Minibinder substitutions against TusD from Buchnera aphidicola

The binder covered a surface of the sulfurtransferase complex subunit TusD where hydrophobic side chains from strands and a helix lay between basic residues. Every structure and binding effect described here was computed, and none was measured.

Target sequence: MKYMLVITGPIYGNQNAITGLLFARNLFSSGNNISSIFFYCNGVTNANINYSPDYNEFNLLQAWIDLHKKFRVKLKICTSAALRRGVISNKKKNMNQISIHFQFIGLIEIVQEMKNCDRIIQF

Starting design, a 93-residue minibinder: GSSGSRGSSSELLHFLMIIVVDFQPESLEDSLKEIQELADIFIESGLVKSILELLDALLENAEEYEFSSEEKKEKFYKLVESWKKYYSKEENQ

The two are predicted to dock like this:
Amino acid sequence: MKYMLVITGPIYGNQNAITGLLFARNLFSSGNNISSIFFYCNGVTNANINYSPDYNEFNLLQAWIDLHKKFRVKLKICTSAALRRGVISNKKKNMNQISIHFQFIGLIEIVQEMKNCDRIIQF
Amino acid sequence: GSSGSRGSSSELLHFLMIIVVDFQPESLEDSLKEIQELADIFIESGLVKSILELLDALLENAEEYEFSSEEKKEKFYKLVESWKKYYSKEENQ
Repeated sequence: MKYMLVITGPIYGNQNAITGLLFARNLFSSGNNISSIFFYCNGVTNANINYSPDYNEFNLLQAWIDLHKKFRVKLKICTSAALRRGVISNKKKNMNQISIHFQFIGLIEIVQEMKNCDRIIQF
Repeated sequence: GSSGSRGSSSELLHFLMIIVVDFQPESLEDSLKEIQELADIFIESGLVKSILELLDALLENAEEYEFSSEEKKEKFYKLVESWKKYYSKEENQ
């Protein structure tokens, strides 16, 4: 089956985003496809390179990057949701808060991609 | 939540709920532009016949939606009812 995962849970503060990561790992191990993982609402914080866990804490940002590299799943961040929450990329001033492994996408485009998925699961 | 039938359509409608709950328009006019663009996708896909049908579907789904606060719930209903009022007047004209 072809999935899209929507991550609304923040990188820190609850377990929703971690639950989404574990779900994604289980989907790949079960032979399913994930077209993309979409970060929206507070989920845009998952892409922030300034996330600094303590040395004993789980590094969720790195876990998303590892998932992307291993399975080539696309990590997509909502442009408007990121701007609304001050999570920005400004290449003109060489100020980038967003990991290079995430790509920006708009709501119209992501909804059009969702139409081609069998399941849309939100965390 | 997703139903037991094979339907990204109900899950897509649930995602539209999330968009509307997170939406903070500066004016009714700005909000109408956004919802019209999203509604056009649903209409072109055959999921609904009109924007009024879409708005009714949102209100129906809101009954089972877990809002994170009463304030967000109130803002959601106020926004959707404003859209319904606008589009109902447009059809009567």

On the binder's first helix, F15 sat against target V6, F38, Y40, L107, V111 and M114. Binder E11 formed a salt bridge with target R119, and binder D22 with target R84 and R85. The binder's second helix lay along target I108, V111, Q112 and K115. Each candidate was made from the running best and compared with it, and all substitutions were in the binder.

1. E11S/L12H/F15Y/L38M was predicted to be severely damaging and was dropped. No reliable binding mode emerged. Together, the substitutions removed the salt bridge to target R119 and put polar groups where binder L12 and F15 had met hydrophobic surface. Either could have mattered, as could changing binder L38 beside target I108.

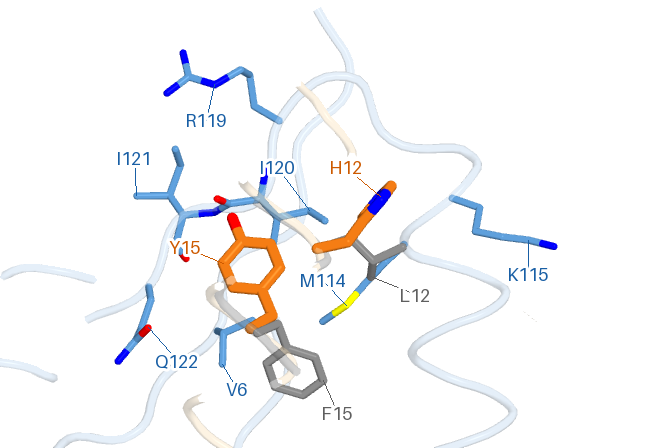
F15Y/L12H overlaid on the earlier pose near target V6, M114 and I120, with old side chains gray, new ones orange and target residues blue. Here and below, any dashes link polar atoms that lie close in one sampled model; the discussion ignores those that don't recur across predictions.

2. I18T was predicted to improve binding greatly and became the running best. On the first helix, isoleucine had rested against target Y40 and Q122. Threonine kept the Y40 contact and hydrogen-bonded to Q122, while binder S8 gained contact with target D118. A small branched side chain with a hydroxyl probably suited this partly polar spot.

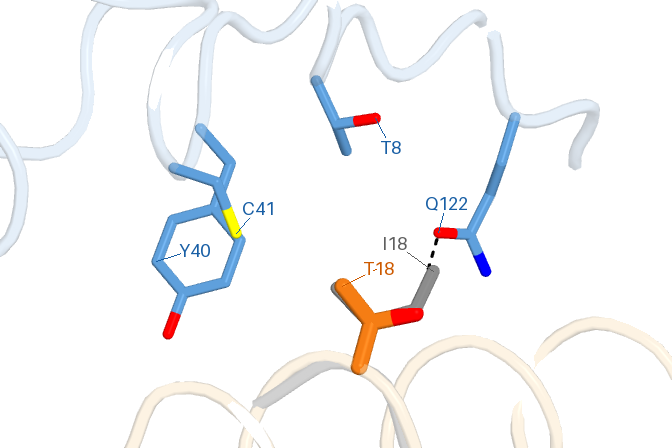
I18T beside target Y40 and Q122.

3. L12V/I19Y/E37M/S45D was far inferior by the score and was discarded. The complex could not be modelled with confidence. Previously, binder L12 had touched target M114 and I120, binder I19 target Y40 and L107, and binder E37 target I108, while binder S45 had hydrogen-bonded to target K115. Valine may have been too short or tyrosine too bulky, but no single cause was isolated.

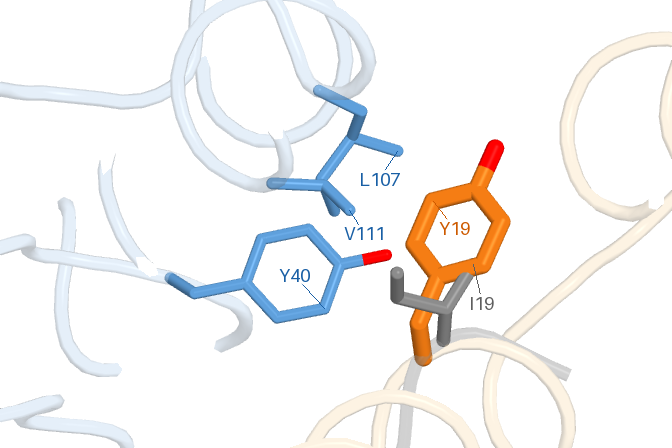
I19Y overlaid on the earlier pose near target Y40, L107 and V111.

4. I41M was computed to be unfavorable and was not kept. Methionine on the second helix still reached target I108, V111 and Q112 but lost K115, and binder L38 lost target I108. New contacts from binder D22 and S45 did not compensate. The branched isoleucine probably fitted the target helix more snugly.

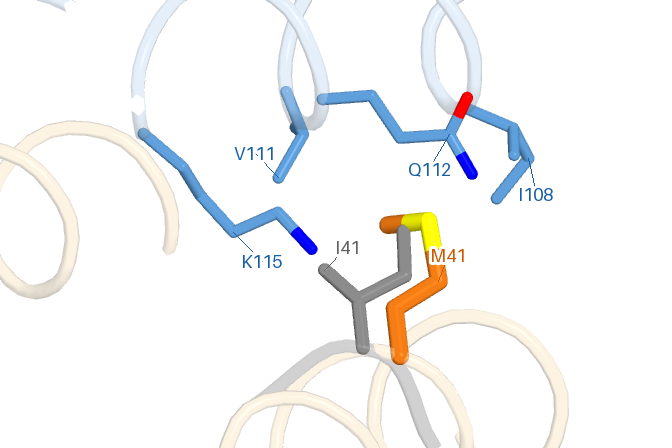
I41M with target I108, V111, Q112 and K115.

5. F15L/I19Y/D22S/E37Y was predicted to impair binding severely and was dropped. Its placement on the target was uncertain. It removed the aromatic ring from the hydrophobic patch and the acid facing target R84 and R85, while adding bulk where the binder had met target L107 and I108. Their separate effects remained unknown.

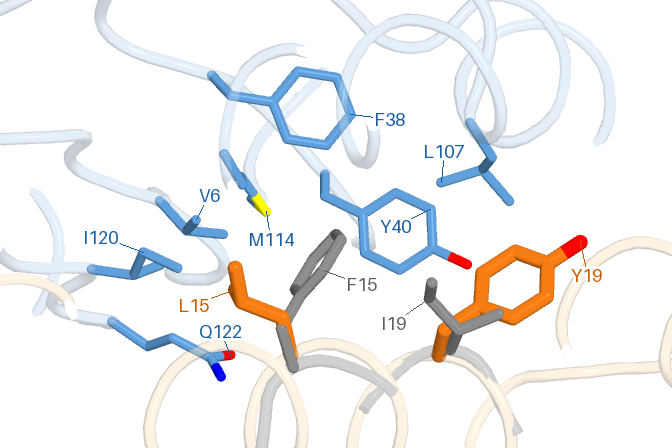
F15L/I19Y overlaid on the earlier pose near target F38, Y40, L107 and M114.

6. E37H was computed to be strongly unfavorable, so glutamate stayed. It had lain against target I108, whereas histidine found no stable partner. Binder S8, L12 and F15 also lost contacts, although F15 gained target L107. This suggested that a change on the second helix had shifted the first.

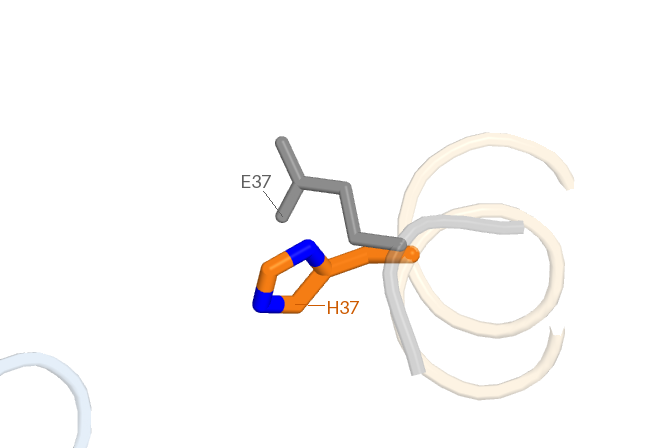
E37H, with the old binder overlaid on the new pose and no target residue close enough to draw.

7. D22E was predicted to be tolerated, and the running best stood. The longer acid kept target Y40, C41 and the salt bridge to R85, but lost the bridge to R84. Keeping a negative charge there appeared to matter more than its exact reach.

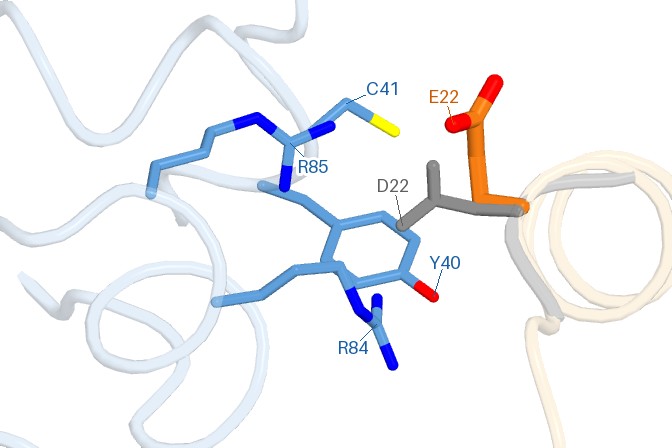
D22E with target Y40, C41, R84 and R85.

8. S8Q left the score about level and was not adopted at this point. Near the start of the first helix, serine had touched target D118. Glutamine instead hydrogen-bonded to the backbone of target M114 and K115, apparently an even exchange.

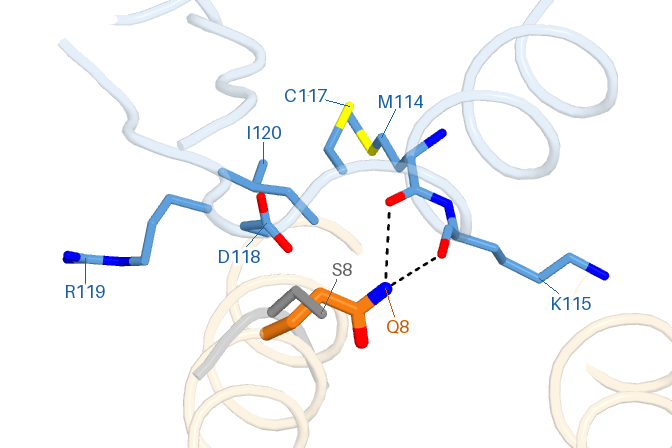
S8Q near target M114, K115 and D118.

9. T18D was predicted to be highly damaging, and threonine was retained. Aspartate still touched target Y40 and hydrogen-bonded to Q122, but binder S8, F15 and D22 lost contact with target D118, Q122 and Y40, respectively. Partly burying a charge may have cost much more than burying a neutral hydroxyl.

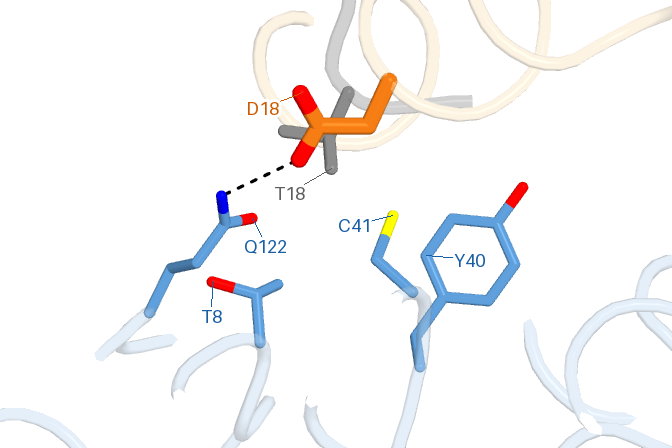
T18D beside target Y40 and Q122.

10. I51S was inferior by the score and was set aside. Neither side chain at this third-helix position contacted the target consistently, so the interface offered no explanation. Losing a hydrophobic residue might have loosened the binder's own fold.

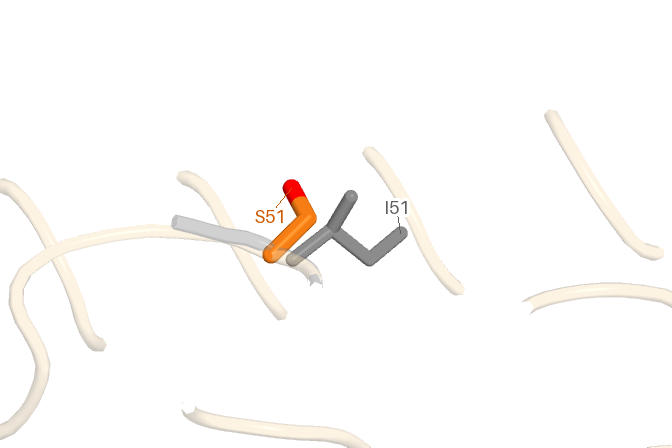
I51S, with no target residue close enough to draw.

11. E11Y was predicted to impair binding greatly and was not kept. Tyrosine reached target V6, M114 and I120 and hydrogen-bonded to Q122, but gave up the salt bridge to R119 and the hydrogen bond to the I120 backbone. Binder S8, L12 and F15 also lost contacts. The added hydrophobic packing apparently could not replace the glutamate's polar pairing.

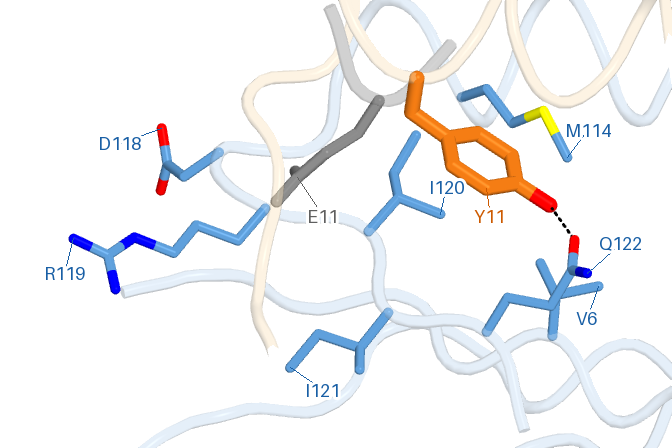
E11Y near target V6, M114, R119, I120 and Q122.

12. D22R was computed to be highly unfavorable and was discarded. Arginine touched only target C41, losing Y40 and the salt bridges to R84 and R85. Repulsion from those arginines was the likely cause, consistent with glutamate having been tolerated.

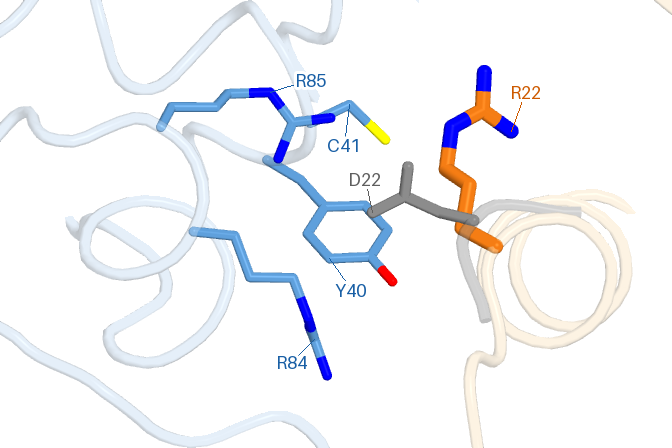
D22R with target Y40, C41, R84 and R85.

13. G7P/S8Q/L12M/D22E was predicted to be advantageous and became the running best. Glycine had only grazed target D118, whereas proline rested on target R119. Glutamine hydrogen-bonded to the target M114 backbone and touched D118 and I120. Methionine kept target M114 and exchanged I120 for K115, which binder S45 also lay against. Glutamate bridged to both target R84 and R85. S8Q and D22E had each been neutral alone, so the gain could have come from G7P, L12M or the combination.

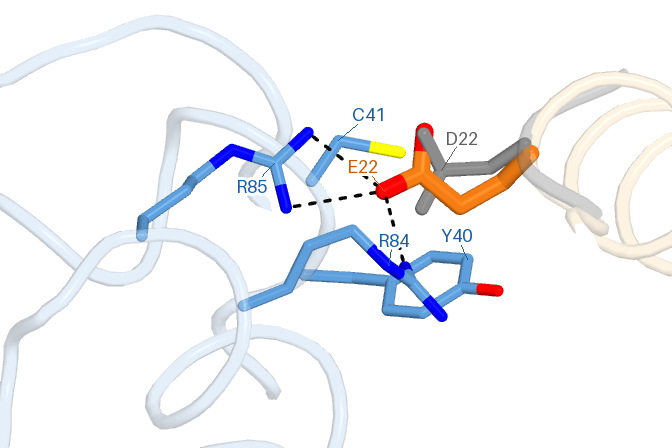
D22E in the combined variant, with target Y40, C41, R84 and R85.

14. Q8L was far inferior by the score, and glutamine stayed. Leucine could not make the hydrogen bond to the target M114 backbone and held no lasting contact. Binder P7, M12 and F15 also lost contacts, while binder F42 and L47 gained some. With serine and glutamine both accepted, this position seemed to need a polar side chain.

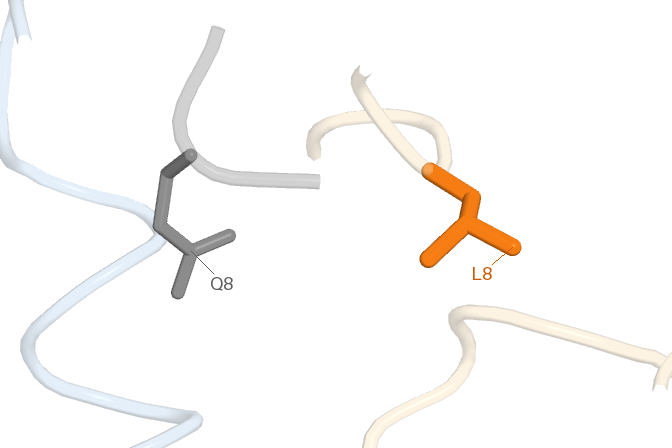
Q8L, with the old binder overlaid on the new pose and no target residue close enough to draw.

15. R6K/E11D/L38R/I41K was predicted to be very damaging and was dropped. No dependable complex was obtained. Binder R6 had scarcely reached target C117, and E11D shortened the acid paired with target R119. L38R and I41K placed positive charges against target I108 and V111, near K115, a plausible but unproven cause.

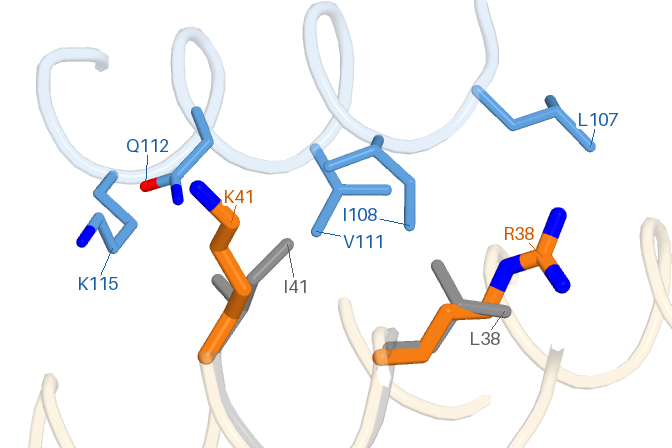
L38R/I41K overlaid on the earlier pose near target I108, V111 and K115.

16. Y87I was computed to be strongly unfavorable and was not carried forward. Neither residue at this fourth-helix position engaged the target steadily, yet binder P7 moved from target R119 to I120, and binder Q8 lost target D118 and its hydrogen bond to M114. An indirect effect through the binder's fold was possible.

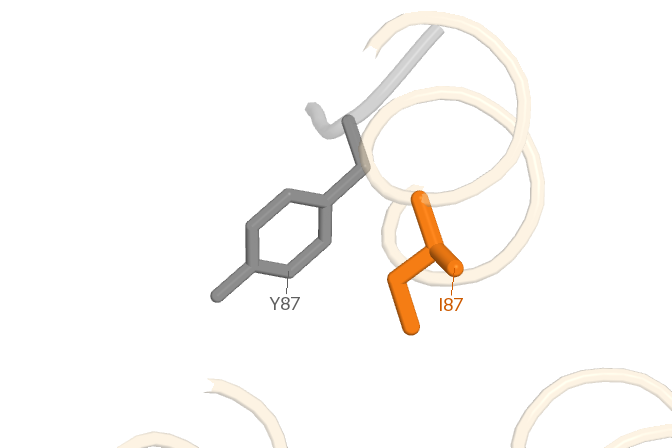
Y87I, with the old binder overlaid on the new pose and no target residue close enough to draw.

The overall best was candidate 13, carrying G7P/S8Q/L12M/I18T/D22E relative to the start. It was far superior to the starting design by the score, and its interface was predicted with confidence.

Final design: GSSGSRPQSSEMLHFLMTIVVEFQPESLEDSLKEIQELADIFIESGLVKSILELLDALLENAEEYEFSSEEKKEKFYKLVESWKKYYSKEENQ

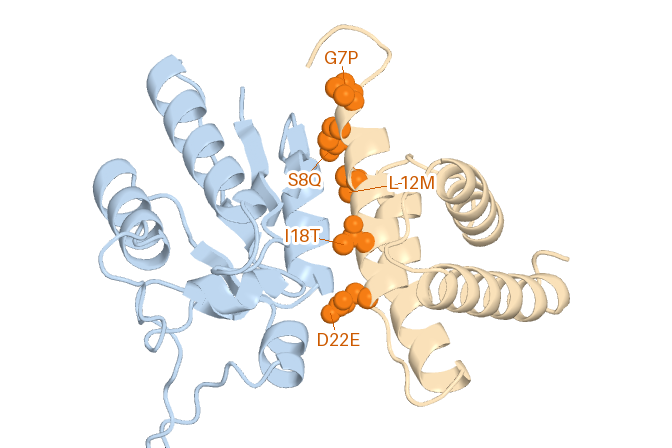
The final complex, with the target pale blue, the binder pale orange and side chains differing from the start as orange spheres.

Against this target, the predictions favored a hydrophobic center held between acids: binder E11 paired with target R119 and the I120 backbone, and aspartate or glutamate at binder position 22 facing target R84 and R85. Binder F15, I19, L38 and leucine or methionine at position 12 covered the hydrophobic surface, although these positions were only varied in combinations. The clearest gain came from a small, neutral hydrogen-bonding side chain, threonine, at binder position 18 beside target Y40 and Q122. The predictions also favored a polar residue at binder position 8, isoleucine at 41 and glutamate at 37. They argued against tyrosine at 11, aspartate at 18, a positive charge at 22 and leucine at 8, and against treating binder I51 and Y87 as free to change because they lay outside the interface.